Interviewer: Which surface does this minibinder cover on its target, a glutaredoxin from Marinobacter?

The target sequence is MLHVFKRLFGDSTDTTNSEDSGSVHQQGLTLYYTPTCPFCAKVQWALVKHDLDIDKKNLLTSSGARDELVRGGGKPTVPCLRIERNGEDHWLYESDDIVAYLQKEAQANPRHQS

The starting binder is SLFRLVVFRRADEFERSLRALRERIRNSSVDDDLKEFIFYTIDEMEEYLEYLRRAAERGDAERVMLLMAELRAMYSFVEFLLENGQQ

Predicted starting complex, target first:
């Protein structure tokens, strides 16, 4: 547990990387998760670090979320990022792949860059 | 029912603990991003308290036990982050 936590959050808690407190809700992204899953926590931490505001569905409390995940993504495991683009759904599993995707999203649509 | 009254009392006690926990975090030396992450988790625990009360009203003991276990795990996780995130 403790070593996994350090891998997820690292040693650095430097706040200078989050320069703008304003965030805009990102359309078409939904994170399926549970609050105490370490891999889910890694993804949620990435959302905070990149100042990304997306839809989230907690499998324990969001009615129908587990069924949606199984029908759309093919398996009930979390974390999973549902990506809705051009009328299509893509279901991305694996926390490292999700984090990499979110990092690219943040770089492509930075609130400070115009 | 007595079941509902016991669960509501526990929920009220837990809510008071969350208010105290928020103050501990505000006064801590953890960085602002980690505070934001922890506050999101505390907000979710408060939502769980609403679900807990609803389950108790229905007499759904299995759901009450599940939500209580999740609340305890979330609280422990926040304490872990606070303890290990201080400068």
């Amino acid at each position: 547990m403790l070593h996994v936590f350090k891998r997820l959050f690292g040693d650095s808690t430097d706040t200078t990387n989050s320069e703008d407190s304003g965030s805009v809700h990102q359309q078409g992204l939904t994170l399926y998760y549970t609050p105490t899953c370490p891999f889910c926590a890694k993804v949620q931490w990435a959302l905070v670090k990149h100042d990304l505001d997306i839809d989230k569905k907690n499998l324990l409390t969001s009615s129908g979320a587990r069924d949606e995940l199984v029908r759309g993504g093919g398996k009930p495991t979390v974390p999973c990022l549902r990506i809705e683009r051009n009328g299509e759904d893509h279901w991305l599993y694996e926390s490292d792949d999700i984090v990499a995707y979110l990092q690219k999203e943040a770089q492509a649509n930075p609130r400070h860059q115009s | 029912s007595l079941f509902r009254l016991v669960v509501f009392r526990r929920a009220d006690e837990f809510e008071r603990s969350l208010r105290a926990l928020r103050e501990r975090i505000r006064n801590s030396s953890v960085d602002d991003d980690l505070k934001e992450f922890i506050f999101y988790t505390i907000d979710e625990m408060e939502e769980y308290l609403e679900y807990l009360r609803r389950a108790a009203e229905r007499g759904d003991a299995e759901r009450v036990m599940l939500l209580m276990a999740e609340l305890r795990a979330m609280y422990s996780f926040v304490e872990f982050l606070l303890e290990n995130g201080q400068q």

Designer: The binder's second and third helices cover a largely hydrophobic patch, including the target's helical Phe5, Trp45 and Val48, and extend across Tyr33, Pro35 and Asn58 to a loop bearing Leu60 and Thr61. All the structures and binding outcomes here are computed predictions, not measurements.

Interviewer: What does Phe80Tyr do in the binder's third helix?

Designer: Predicted affinity holds steady. Tyrosine keeps the contact with target Phe5 and also reaches Leu2, without evident benefit. The starting sequence remains the working design.

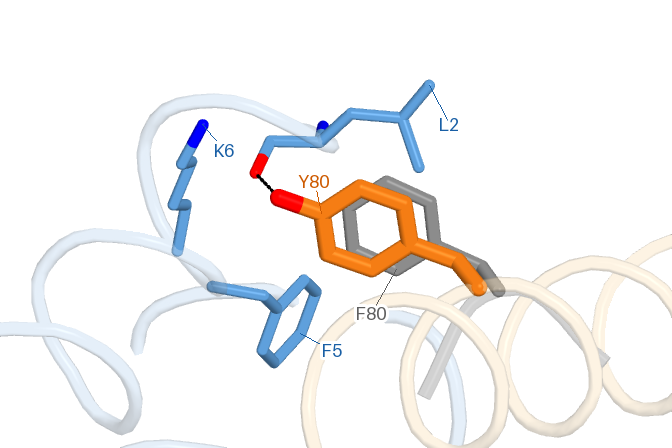
Phe80Tyr is shown with the old side chain gray, the new one orange, and target Leu2, Phe5 and Lys6 blue. The close-ups each come from a single predicted structure, whose polar contacts are dashed; the text follows the consensus of the predictions, so the two can differ.

Interviewer: And Arg63Tyr, in the same helix?

Designer: It is predicted to improve binding and enters the working design. Both side chains hydrogen-bond to the backbone of target Leu60, so that bond doesn't explain the gain.

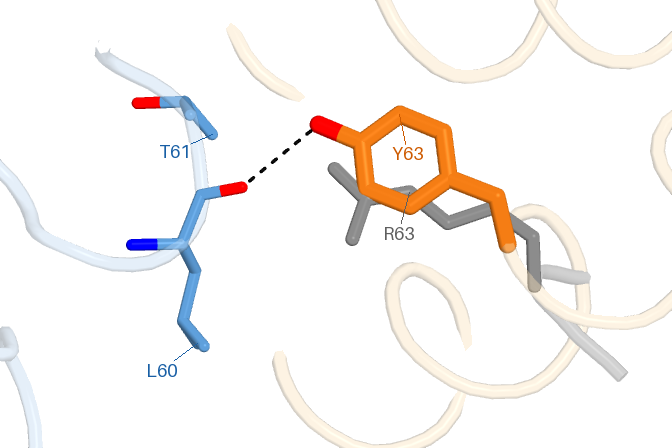
Arg63Tyr is shown beside target Leu60 and Thr61.

Interviewer: What about Phe37Ala, in the second helix?

Designer: Predicted affinity falls sharply. Phenylalanine nestles among target Phe9, Ala41, Gln44, Trp45 and Val48, whereas the mutant has no reliable placement. A methyl group probably cannot fill that space.

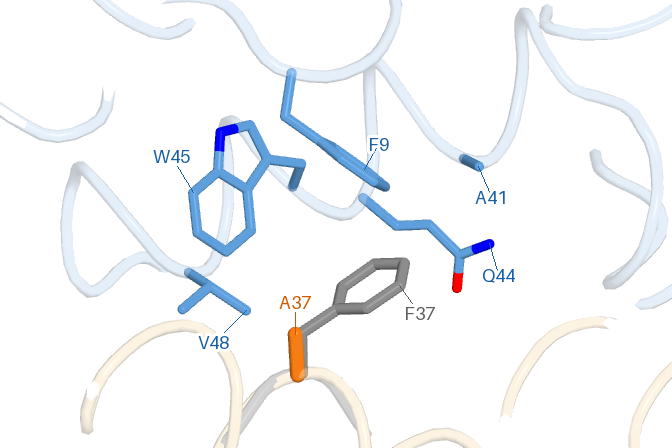
Phe37Ala is overlaid on the earlier pose, near target Phe9, Trp45 and Val48.

Interviewer: How does Tyr48Leu fare, farther along that helix?

Designer: It is expected to reduce affinity greatly. Tyrosine hydrogen-bonds to target Asn58 and rests against it and Thr61, while leucine only grazes them. The ring's reach and its hydroxyl may both matter.

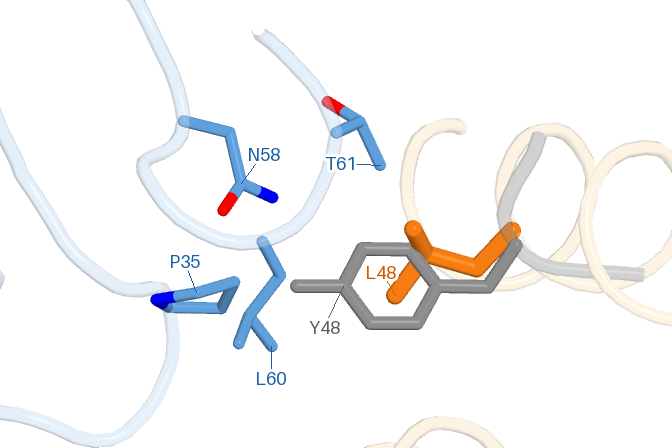
Tyr48Leu is shown with target Pro35, Asn58, Leu60 and Thr61.

Interviewer: What about Asp31Asn+Asn84Ser, in a loop and the third helix?

Designer: Predicted binding is essentially unchanged, so neither is kept. Binder position 31 has no lasting target contact either way, and position 84 trades target Met1 for Phe5.

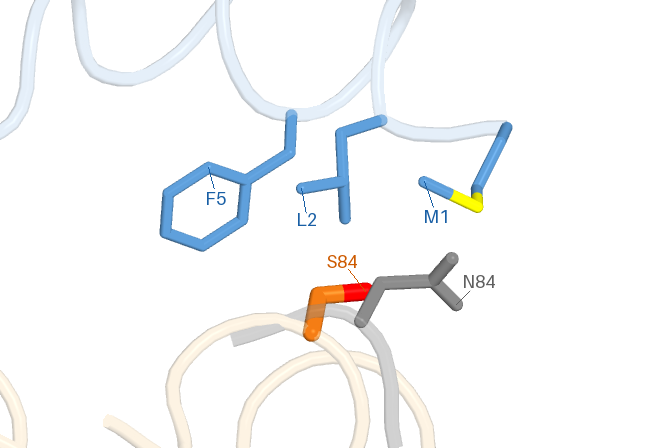
Asn84Ser is shown with target Met1, Leu2 and Phe5.

Interviewer: And Tyr51His, in the second helix?

Designer: Predicted affinity rises, and this mutant becomes the working design. Either ring lies against target Thr61. Elsewhere, binder Tyr48 gains contact with target Pro35, while binder Leu34 eases away from target Phe5 and Trp45. The smaller ring may let the helix settle differently.

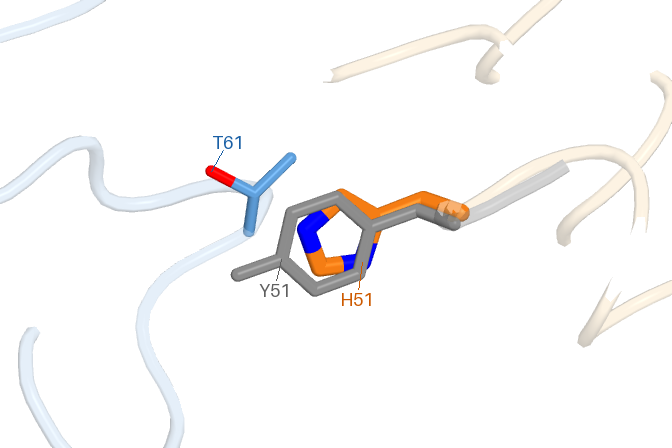
Tyr51His is shown beside target Thr61.

Interviewer: What happens with Glu44Gln, midway along that helix?

Designer: It is predicted to impair binding severely. Glutamate hydrogen-bonds to target Tyr33 and Asn58. Glutamine keeps the Tyr33 bond but exchanges Asn58 for the target's Gln44. The charge disappears too, though these contacts don't establish the cause.

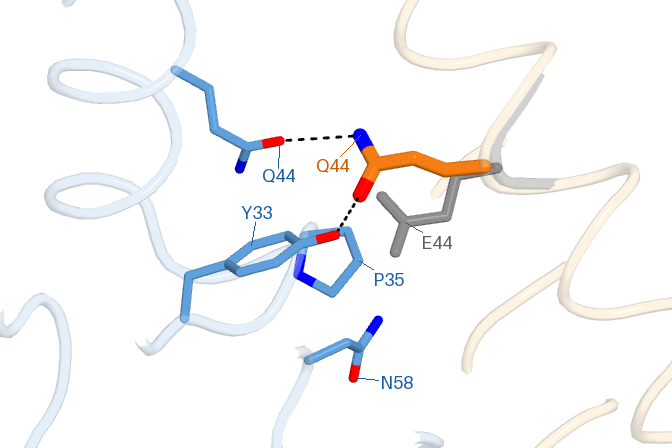
Binder Glu44Gln is shown with target Tyr33, Pro35, Gln44 and Asn58.

Interviewer: And Tyr48Lys?

Designer: Predicted affinity falls steeply. Tyrosine touches target Pro35, Asn58 and Thr61, but lysine yields no dependable bound arrangement. As with leucine, the likely problem is losing a broad ring that also hydrogen-bonds.

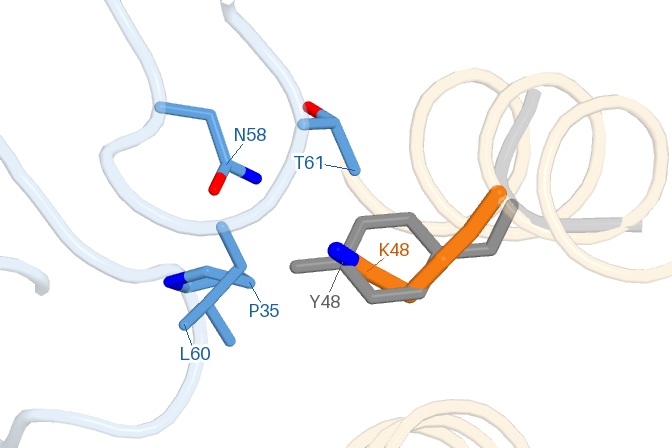
Tyr48Lys is overlaid on the earlier pose, near target Pro35, Asn58 and Thr61.

Interviewer: What does Asp33Gln do, early in the second helix?

Designer: Predicted binding stays level, and the mutation is left out. Glutamine retains contact with target Trp45 but gives up Val48 and the salt bridge to Lys49, suggesting that this charge pair is dispensable.

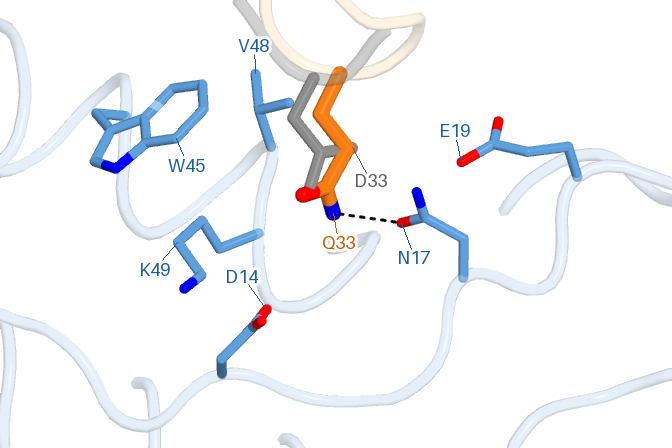
Asp33Gln is shown near target Trp45, Val48 and Lys49.

Interviewer: And Ala73Gln, in the third helix?

Designer: No real change in affinity is expected, so alanine stays. The longer glutamine leans on target Thr36, which alanine only brushes, but that seems to add little.

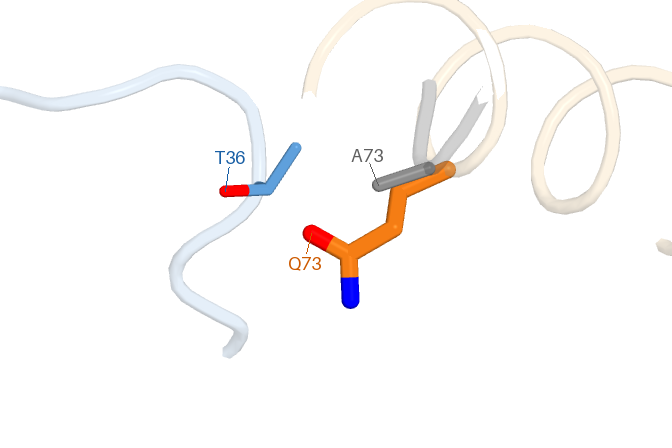
Ala73Gln is shown beside target Thr36.

Interviewer: How about Phe37Leu+Asn84Gln?

Designer: The pair is predicted to diminish binding greatly. Leucine keeps target Phe9, Gln44 and Trp45 but loses Ala41 and Val48, while binder position 84 moves from target Leu2 to Phe5. Poorer filling at 37 would fit the alanine result, although neither mutation is isolated here.

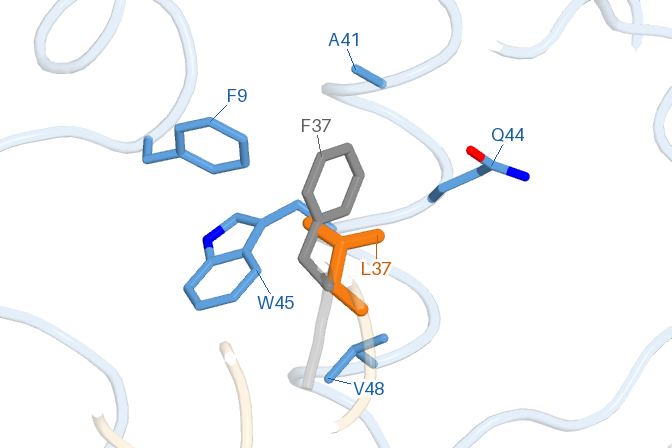
Phe37Leu is shown among target Phe9, Ala41, Gln44, Trp45 and Val48.

Interviewer: What about Leu34Tyr+Met74Tyr, in the second and third helices?

Designer: They are expected to reduce affinity drastically. Binder Leu34 skims target Trp45 and binder Met74 sits against target Pro35, but the double mutant cannot be placed with confidence. Either bulky ring might crowd the interface.

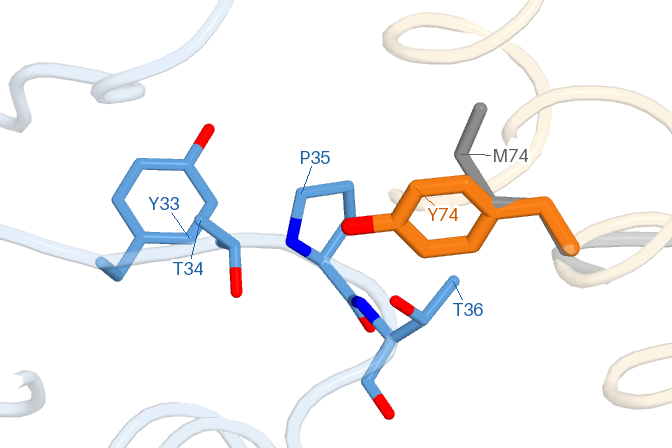
Met74Tyr is overlaid on the earlier pose, near target Tyr33, Pro35 and Thr36.

Interviewer: And Asp33His+Tyr40Trp, both in the second helix?

Designer: Together they are predicted to boost binding, and both join the working design. Histidine loses the salt bridge but still touches target Trp45, Val48 and Lys49, and adds Asn17. Tryptophan lies against target Gln44 and Lys56, whereas tyrosine meets Val48. Broader ring surfaces may help, but neither mutation can be credited alone.

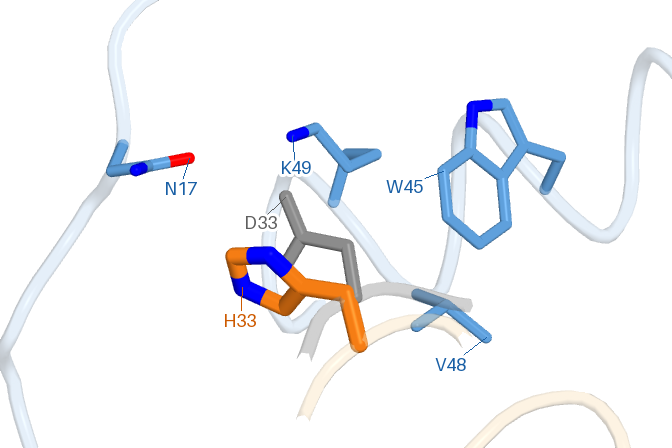
Asp33His is shown with target Asn17, Trp45, Val48 and Lys49.

Interviewer: What does Glu47Asp do in that helix?

Designer: Predicted affinity hardly moves, so glutamate stays. It has no persistent target contact, and aspartate only just reaches target Thr61. The binder also shifts, its Trp40 exchanging target Gln44 for Leu47 and Val48.

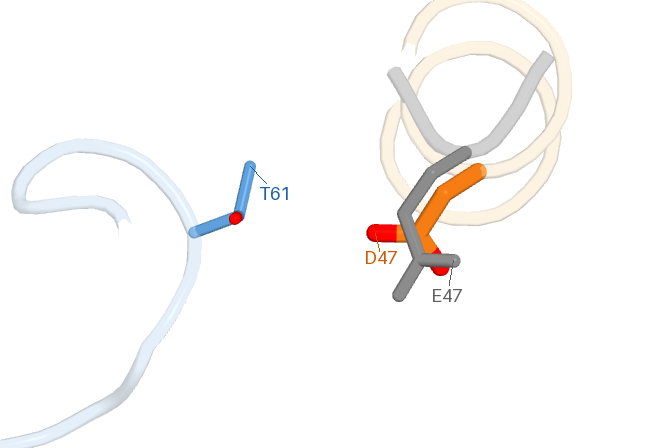
Glu47Asp is shown beside target Thr61.

Interviewer: And Thr41Tyr, also in the second helix?

Designer: This is expected to enhance affinity and is carried forward. Threonine makes no consistent target contact, whereas tyrosine presses against target Pro35 and hydrogen-bonds to its backbone. Aromatic rings suit proline's nonpolar face, and the added reach probably bridges a gap.

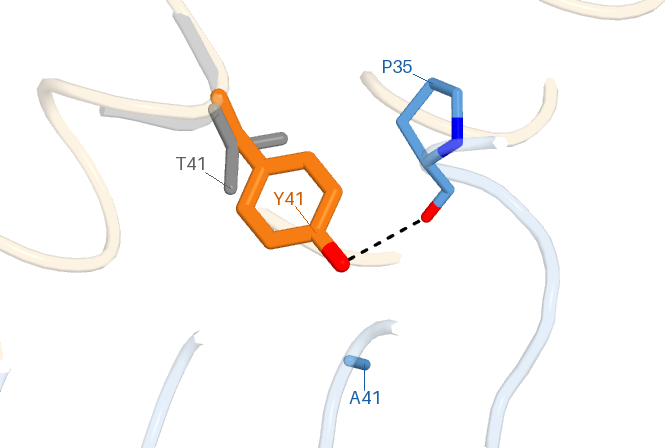
Thr41Tyr is shown with target Pro35 and Ala41.

Interviewer: What happens with Tyr41Thr+His51Glu?

Designer: Predicted affinity falls a long way. Threonine gives up the packing and hydrogen bond at target Pro35, and glutamate scarcely meets target Thr61, where histidine rests. Undoing the previous gain probably explains part of the loss, with glutamate's share uncertain.

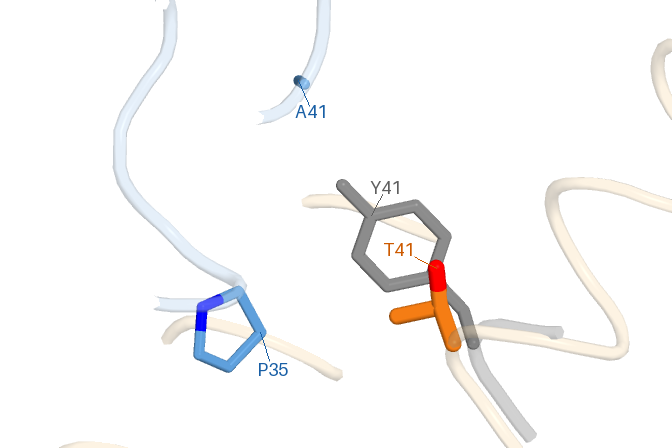
Tyr41Thr is shown with target Pro35 and Ala41.

Interviewer: And Glu44Arg?

Designer: Predicted binding is about the same, and glutamate is retained. Arginine lies against target Tyr33 and Pro35 without the hydrogen bonds to Tyr33 and Asn58. Neither those bonds nor a negative charge seems essential here. The working design has changed since Glu44Gln, and the contacts don't explain the contrast.

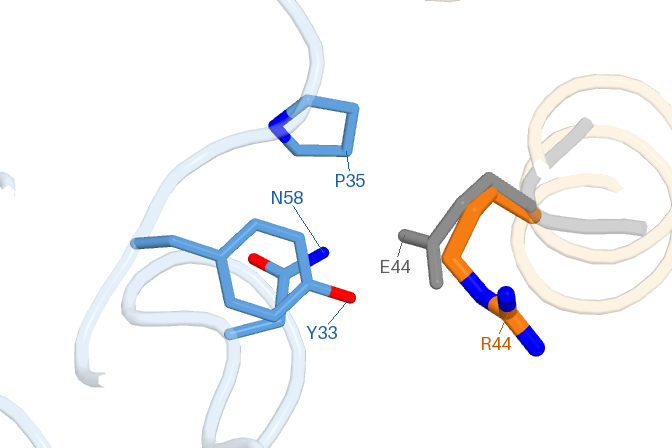
Glu44Arg is shown with target Tyr33, Pro35 and Asn58.

Interviewer: Which design comes out best overall?

Designer: The one carrying Asp33His+Tyr40Trp+Thr41Tyr+Tyr51His+Arg63Tyr. Its predicted binding is far better than the starting binder's, and its interface is modelled with confidence.

Its sequence is SLFRLVVFRRADEFERSLRALRERIRNSSVDDHLKEFIFWYIDEMEEYLEHLRRAAERGDAEYVMLLMAELRAMYSFVEFLLENGQQ

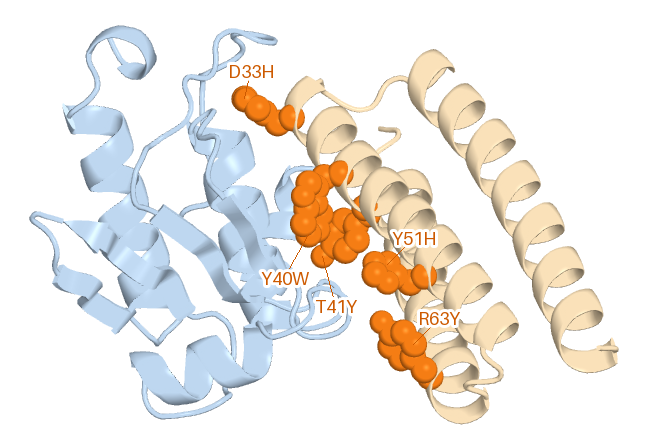
The final complex shows the target in pale blue and the binder in pale orange, with side chains that differ from the start as orange spheres.

Interviewer: So what does this target want from a binder?

Designer: The predictions favor aromatic side chains along the binder's second helix. Phe37 fills the hydrophobic patch around target Ala41, Trp45 and Val48. Binder Tyr41 and Tyr48 combine ring packing with hydrogen bonds, to the target's Pro35 backbone and Asn58 respectively. Histidine at binder position 51 and tyrosine at 63 are favored beside the target's Leu60 and Thr61 loop, and binder His33 and Trp40 are favored as a pair.

The predictions argue against shrinking binder Phe37, replacing Tyr48 with leucine or lysine, placing tyrosines at both 34 and 74, or combining Thr41 with Glu51. Binder position 44 accepts glutamate or arginine, while glutamine fares poorly in its setting. Extra contacts from binder positions 73 and 80 bring little predicted benefit.